This design is a nanobody, a small single-domain antibody, built against a PqqD family protein from Longimicrobium. Numbering simply counts along each chain.

The target sequence: MLNLFRRGSAATAAAPGPEARFRHSPQVTSTREGDRTVLLDHRGGAYFGLDEVGTRLWELLGGGSSLNEVAGALAAEYDAPADVLRRDTIELVSRLRAAGLVVEG

The starting binder: QVQLVESGGGLVQAGGTLKLSCAASGSNVSMNPLAWYRQAPGKQRELVASIHDDGTINYADSVKGRFTISKDNAENTLYLRMNSLKPEDTAVYYCKAVLRLPHLTAVYWGQGTQVTVSS

The two are predicted to dock like this:
């Protein structure tokens, strides 16, 4: 077993589609610390830290960008392979959604 | 969404044994490190023990030789076996788990379980 806390029944939602759009949850406080962001969910006992790339993704989502648009913007802004950025975007958004930090719509 | 739920606390006489459990739900990725913290009234929350995927285990000096941290991968559960309990071990015990992904670090805490050691 490689994933001991592997995705359970609560986290089995389908990956977000390329045209999916999200908004920040009103229950989350975000604080920018330099090029990083700290997210605090007031409903639960969780703390989230986003690095520079994660922070940019968070801002793009909050501004209304779709997953494709986020991945494209990151590929234009950062020196990393586009397929890696796209995969990381999908995974990060899935985690933010599962944690209730973003809401689809 | 990840939730951590502690159990196994209670009232025990000095010299006794308790086994704390922390059940995790809602994660499909290994979390590392996993840890127990405790907080006595009026004190800062302190690390009790941590367990890392690379095999590293750390204990606070005050609990070495008496407490054992372990995990059960099949049950998604973190444990703390506490032997030879002392009144100074009285505290709320918290489970902590860290999820590290590209561009995201998430830190989860349980709600805590009370351990009271009477003399």
């Amino acid at each position: 077993m490689l994933n001991l806390f592997r995705r359970g029944s609560a986290a089995t939602a389908a990956a977000p589609g390329p045209e999916a759009r999200f908004r920040h949850s009103p229950q989350v406080t975000s604080t920018r610390e330099g090029d990083r962001t700290v997210l605090l969910d007031h409903r639960g006992g969780a703390y989230f830290g986003l690095d520079e790339v994660g922070t940019r993704l968070w801002e793009l989502l909050g501004g209304g960008s779709s997953l494709n648009e986020v991945a494209g913007a990151l590929a234009a802004e950062y020196d990393a392979p586009a397929d890696v950025l796209r995969r990381d975007t999908i995974e990060l958004v899935s985690r933010l959604r599962a944690a209730g930090l973003v809401v689809e719509g | 969404q990840v939730q951590l739920v502690e159990s196994g606390g209670g009232l025990v006489q000095a010299g006794g044994t308790l086994k704390l459990s922390c059940a995790a739900s809602g994660s499909n990725v290994s979390m590392n490190p996993l840890a127990w913290y405790r907080q006595a009234p009026g004190k800062q929350r302190e690390l009790v023990a941590s367990i890392h995927d690379d095999g590293t285990i750390n204990y606070a000096d005050s609990v070495k030789g008496r407490f054992t941290i372990s995990k059960d991968n099949a049950e998604n559960t973190l444990y703390l076996r506490m032997n030879s309990l002392k009144p100074e071990d009285t505290a709320v015990y918290y489970c902590k788990a860290v999820l590290r992904l590209p561009h995201l670090t998430a830190v989860y805490w349980g709600q805590g379980t009370q351990v009271t050691v009477s003399s």

The binder leans mostly on CDR3, its longest loop. That loop runs along the target's strand from A46 to L50, and the backbones of H103, T105, V107 and W109 hydrogen-bond to the target's D51, G49, Y47 and G45. Between those links, side chains do the packing: L104 sits on F48, L50 and L92, A106 on F48, V107 on Y47, and Y108 on A46 and F48. H103 makes a further hydrogen bond to D51. To one side, V29 from CDR1 joins L99 and L101 against the target's R95, while N28 packs on R7.

Every structure and outcome here is computed, not measured, so experiments could tell a different story.

## CDR1 and CDR3 together

Were the binder to carry S30T/L101G/A106V, how would it fare against the target relative to the best design so far, which is still the start? Likely worse, so none of the three is kept. S30 in CDR1 has no steady target contact before or after, and V106 still packs on F48. L101, in CDR3, changes most: as glycine it only grazes R95. The pose also shifts, and P102 loses its packing on D88 while L104 gains a backbone hydrogen bond to R95. Glycine has no side chain to cover R95, which may be part of the loss.

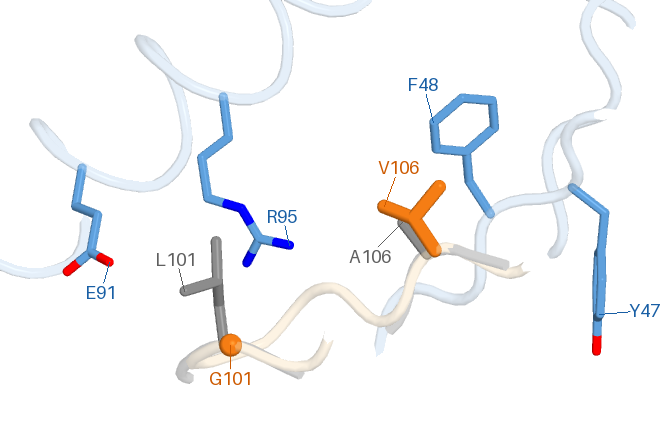
L101G and A106V near the target's F48 and R95, with the old side chains in gray, the new ones in orange and the target's residues in blue. Throughout, dashed lines are the polar contacts of just the one model drawn; the text goes by what most predictions agree on, which may be fewer bonds.

## The start of CDR1

Does G26S/V29T reduce binding to the target? No, binding is predicted to hold at about the same level, and the best design so far stays as it was. Position 26 touches nothing steadily in either version. V29 packs on R95, and T29 only brushes it. Threonine is close to valine in size but more polar, and the tie suggests that this contact carries little weight.

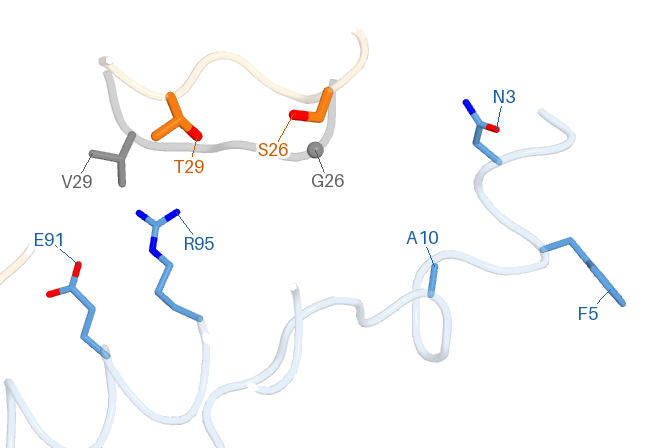
V29T and G26S, with R95 and F5 among the target residues nearby.

## Two sites in CDR1, one in CDR3

True or false: the N28D/M31F/T105V mutant would outperform the best design so far in binding the target. False; the two are predicted to tie, and nothing is carried forward. D28 packs on G8 where N28 packed on R7, and position 31 has no steady contact either way. In CDR3, V105 keeps the hydrogen bond to G49. That bond comes from the binder's backbone, which probably explains why a new side chain leaves it intact.

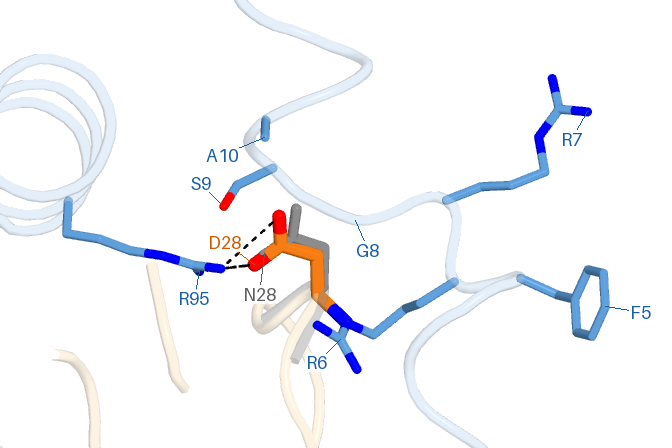
N28D beside the target's R7 and G8.

## Positions 29 and 34

Could V29K/L34I boost the binder's hold on the target? No, it likely weakens it, and both substitutions are dropped. L34 has no steady contact before or after. K29, however, loses the packing V29 had on R95, the pose shifts, and the backbone bond from W109 to G45 disappears. Lysine and arginine are both positively charged, so repulsion is a plausible reason, though the pair was only tested together.

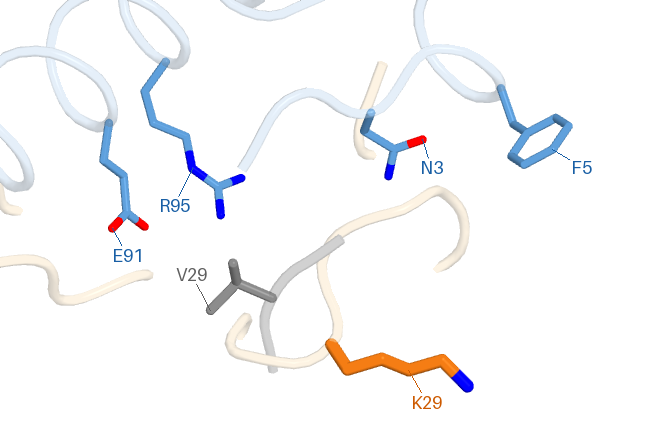
V29K near the target's R95 and E91.

## Positions 103 and 107

Is binding to the target enhanced by H103Y/V107S? No, it is predicted to be diminished, and the best design so far still has H103 and V107. Y103 keeps the backbone bond to D51 and reaches more residues, packing on V53, G54, D88 and L92 and hydrogen-bonding to D88. It gives up the second hydrogen bond to D51. S107 keeps its backbone bond to Y47 but no longer packs there, perhaps because serine is smaller and more polar than valine. The pose shifts as well, so the blame can't be divided.

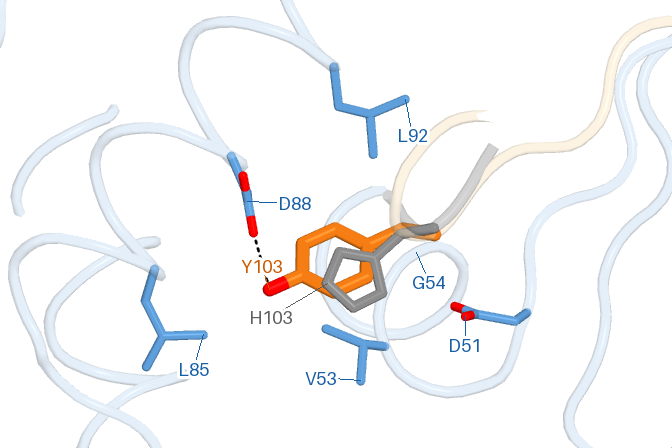
H103Y among the target's D51, V53, D88 and L92.

## Positions 28, 32 and 99

Were the binder to carry N28D/N32S/L99Q, how would it fare against the target relative to the best design so far? Likely better, and all three substitutions are carried forward. The contacts don't show why. D28 merely grazes R6 where N28 packed on R7, position 32 has no steady contact in either form, and Q99 gives up L99's packing on R95. P102 also loses D88. The gain belongs to the trio, not to any one member.

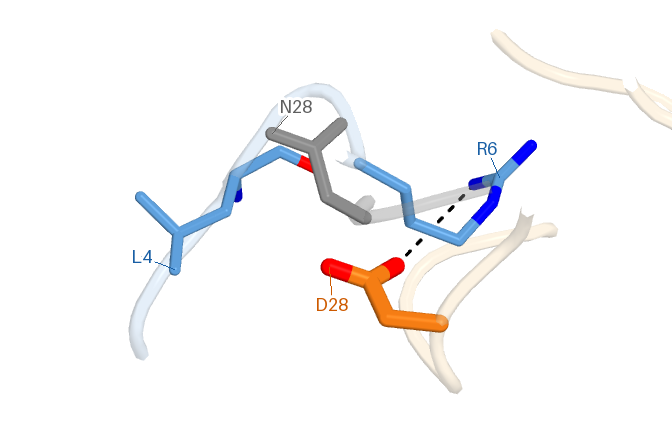
N28D near the target's L4 and R6, with the old binder laid onto the new pose.

## Positions 99 and 103

Does Q99W/H103Y reduce binding to the target? Yes, the mutant is predicted to bind worse, so Q99 and H103 stay. On paper it gains contacts: W99 packs on R95, P102 packs on D88 again, and Y103 spreads over V53, G54, D88 and L92. What goes missing is H103's second hydrogen bond to D51, which tyrosine also gave up in its earlier, losing pairing. That loss may matter more than the added surface.

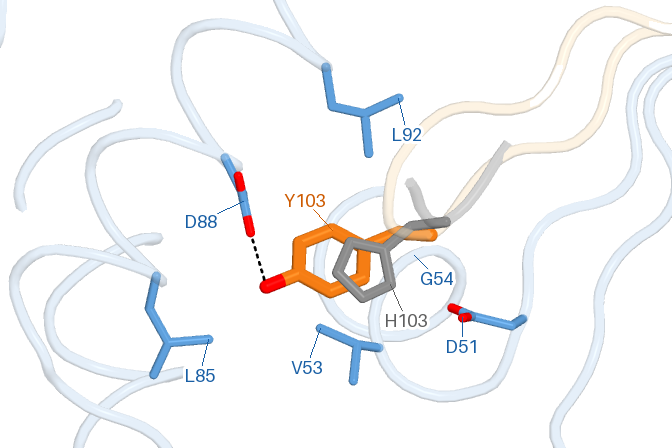
H103Y near the target's D51, D88 and L92.

## Positions 100 and 104

True or false: the R100K/L104I mutant would outperform the best design so far in binding the target. True, it is predicted to do better, and both substitutions are kept. K100 has no steady target contact, just like R100, and I104 packs on the same F48, L50 and L92 as L104. Isoleucine is as greasy as leucine, so it suits this hydrophobic patch, but unchanged contacts don't explain an improvement.

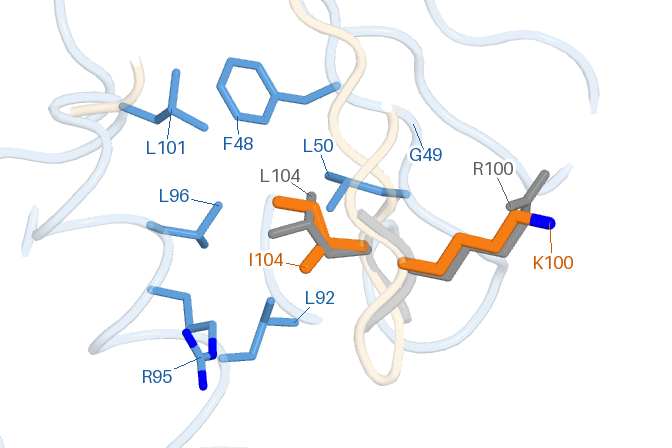
L104I and R100K, with the target's F48, L50 and L92.

## Three neighbors in CDR3

Could T105V/V107L/Y108S boost the binder's hold on the target? No, it is predicted to be far worse, and the best design so far is unchanged. The model can't settle on a reliable pose, so there are no new contacts to read. Before the change, T105 and V107 supply backbone bonds to G49 and Y47, and Y108 packs on A46. T105V sat in an earlier tie, so suspicion falls more on the other two. Y108S removes a large aromatic ring, a possible cause.

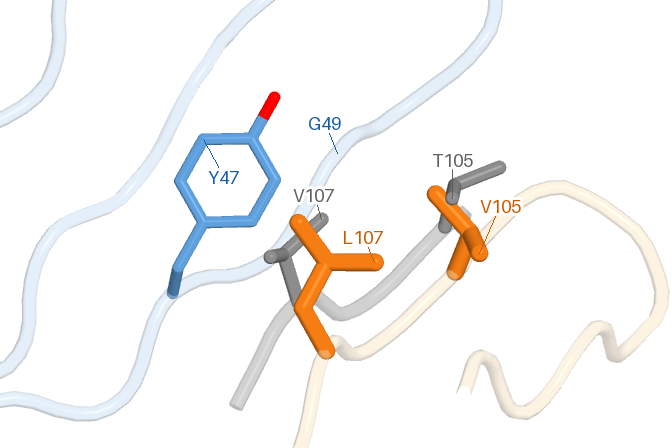
V107L and T105V near the target's Y47 and G49.

## Positions 101 and 108

Is binding to the target enhanced by L101K/Y108T? No, the model expects it to be diminished, and neither substitution is kept. K101 packs on F5 as well as R95, but that puts two positive charges close together, a likely penalty. Y108 packs on A46, whereas T108 lands on L4 in a shifted pose. Either change could be responsible.

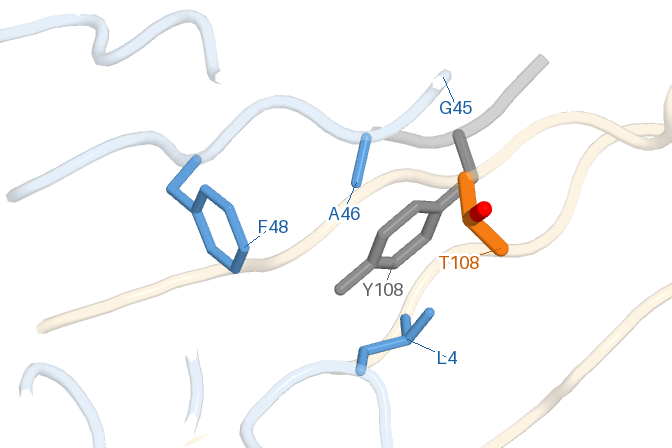
Y108T near the target's L4 and A46.

## Positions 33 and 105

Were the binder to carry P33E/T105V, how would it fare against the target relative to the best design so far? Likely better, and both substitutions are carried forward. E33, in CDR1, only grazes L4, and V105 keeps its backbone bond to G49. The bigger difference lies nearby: L34 now packs on L4, while D53 in CDR2 packs on M1 and forms a backbone bond with L2. These extra contacts with the target's N-terminal stretch may account for the gain, though the pair shares the credit.

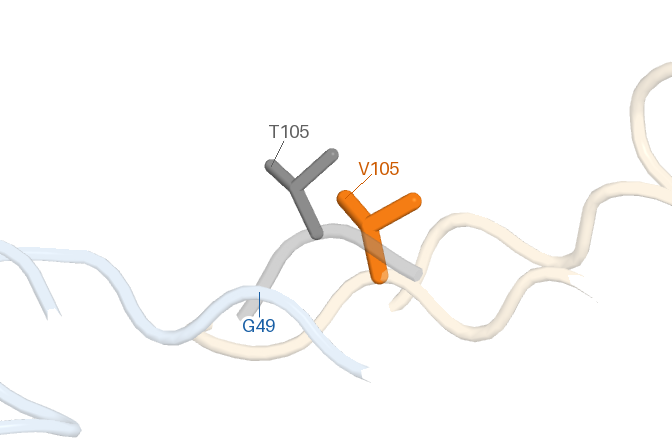
T105V beside the target's G49.

## Positions 106 and 107

Does A106L/V107R reduce binding to the target? Yes, by a large margin in the prediction, so A106 and V107 remain. L106 still packs on F48. R107 keeps the backbone bond to Y47 but loses the packing, and a charged arginine is a poor stand-in for a greasy valine there. A new salt bridge between D28 and the target's R7 doesn't rescue the mutant.

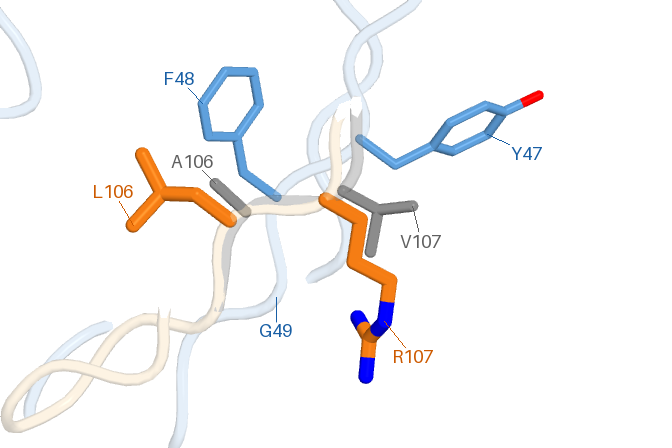
V107R and A106L near the target's Y47 and F48.

## Positions 103 and 105

True or false: the H103L/V105A mutant would outperform the best design so far in binding the target. False; it is predicted to do far worse, and it is set aside. Both backbone bonds survive, to D51 and G49. L103 packs on V53, D88 and L92 but loses H103's other hydrogen bond to D51, which a leucine side chain cannot make. That is a reasonable suspect, although N76 also loses its bond to the backbone of R6.

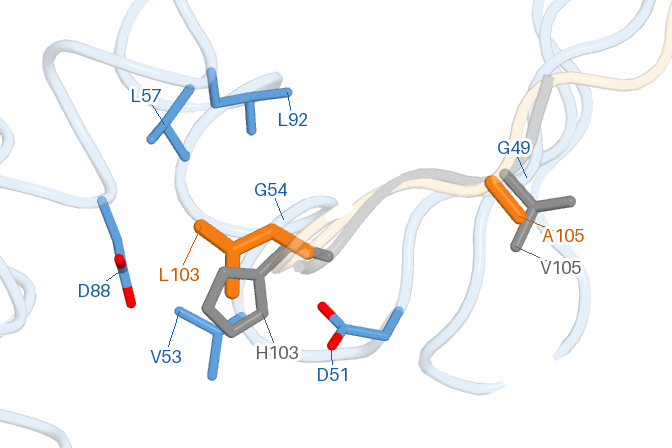
H103L and V105A, with the target's G49, D51 and D88.

## Positions 27 and 52

Could S27I/H52F boost the binder's hold on the target? No, it likely weakens it, and the best design so far keeps S27 and H52. Both residues touch the target only lightly, S27 at G8 and H52 at L4, and both replacements lose even that. The pose shifts, and the wider cost falls on A24, which leaves F5, and L34, which leaves L4 and F5. Both changes make the surface greasier without gaining a contact there.

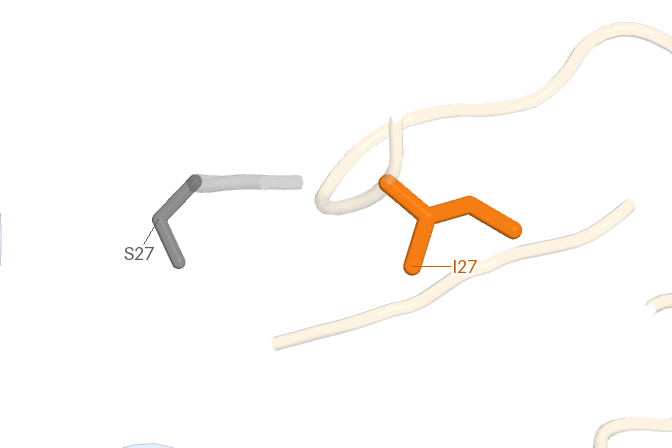
S27I, with the old binder laid onto the new pose and no target residue close enough to be drawn.

## Positions 33 and 99

Is binding to the target enhanced by E33V/Q99L? No, it is predicted to be diminished, so E33 and Q99 stay. V33 loses E33's light touch on L4, and L99 grazes R95 just as Q99 does. N73, in the framework, also stops packing on F5. These are small changes, and they don't fully explain the drop.

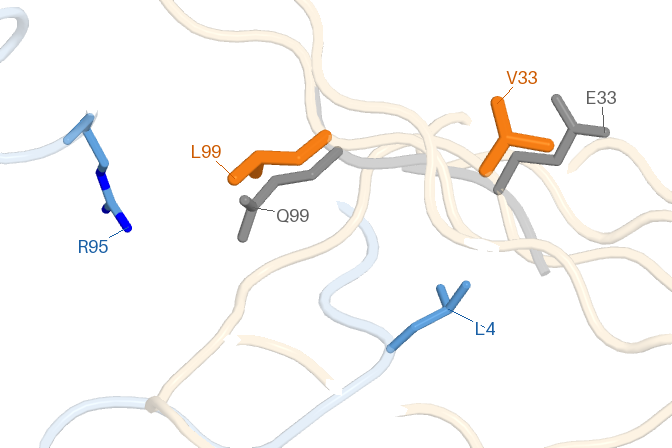
E33V and Q99L near the target's L4 and R95.

## Two positions in CDR2

Were the binder to carry H52Y/T56S, how would it fare against the target relative to the best design so far? Likely on par, and the design is left alone. Y52 grazes L4 as H52 does, and position 56 has no steady contact either way. D53 loses its backbone bond to L2, apparently at little cost. Keeping an aromatic ring at 52 may help explain the tie.

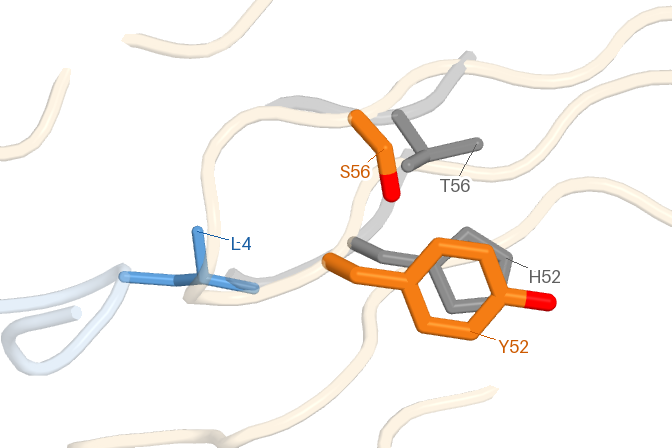
H52Y and T56S near the target's L4.

## Positions 105 and 107 again

Does V105Y/V107I reduce binding to the target? Yes, the model ranks it worse, and both valines stay. Y105 keeps the backbone bond to G49 and packs on it too, while I107 holds every contact V107 had. The backbone bond from W109 to G45 is lost, however. Tyrosine's bulk may disturb the loop, but the contacts don't prove it.

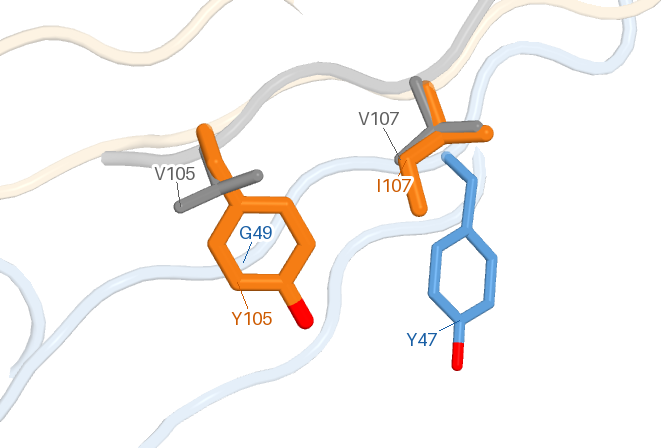
V105Y and V107I near the target's Y47 and G49.

## Where the design ends up

The best design overall carries N28D/N32S/P33E/L99Q/R100K/L104I/T105V, and is predicted to bind far better than the start.

Its sequence: QVQLVESGGGLVQAGGTLKLSCAASGSDVSMSELAWYRQAPGKQRELVASIHDDGTINYADSVKGRFTISKDNAENTLYLRMNSLKPEDTAVYYCKAVQKLPHIVAVYWGQGTQVTVSS

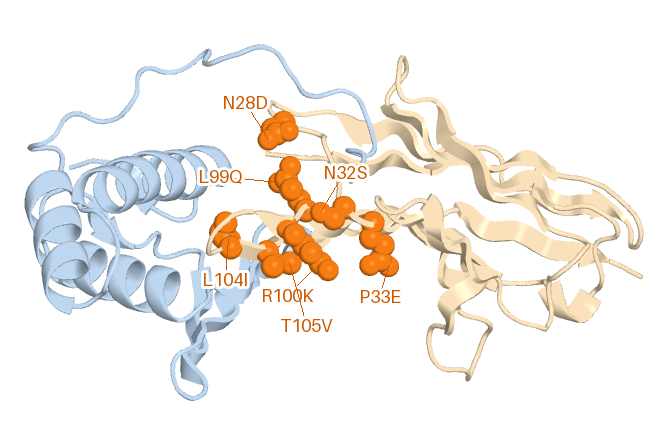
The whole complex, with the target in pale blue, the binder in pale orange and the side chains that differ from the start as orange spheres.

## What this target wants from a binder

The predictions favor a CDR3 that lies along the target's strand, with backbone bonds from 103, 105, 107 and 109 to D51, G49, Y47 and G45. Between them, the target asks for greasy side chains: leucine or isoleucine at 104 against F48, L50 and L92, small alanine at 106 on F48, and valine at 107 on Y47. Serine, leucine, arginine and isoleucine at 107 all appeared in losing mutants, always with partners. Position 105 accepts threonine or valine, while alanine and tyrosine there came only in losing pairs.

Histidine is the safest choice at 103, where it bonds to D51 twice; tyrosine and leucine lost in every pairing. Tyrosine at 108 also looks worth keeping, since serine and threonine both sat in losers.

Near R95, leucine at 101 is favored, and added positive charge is best avoided: lysine at 29 and at 101 both came with losses. In the final model, D28 instead forms a salt bridge with R95.

A second contact area is the target's N-terminal stretch, M1 to R6. There A24, M31, L34, D53, K71, N73 and N76 combine greasy packing with hydrogen bonds, and mutants that disturbed this group tended to lose, though not always. Since most substitutions were tested in company, these are leanings, not rules.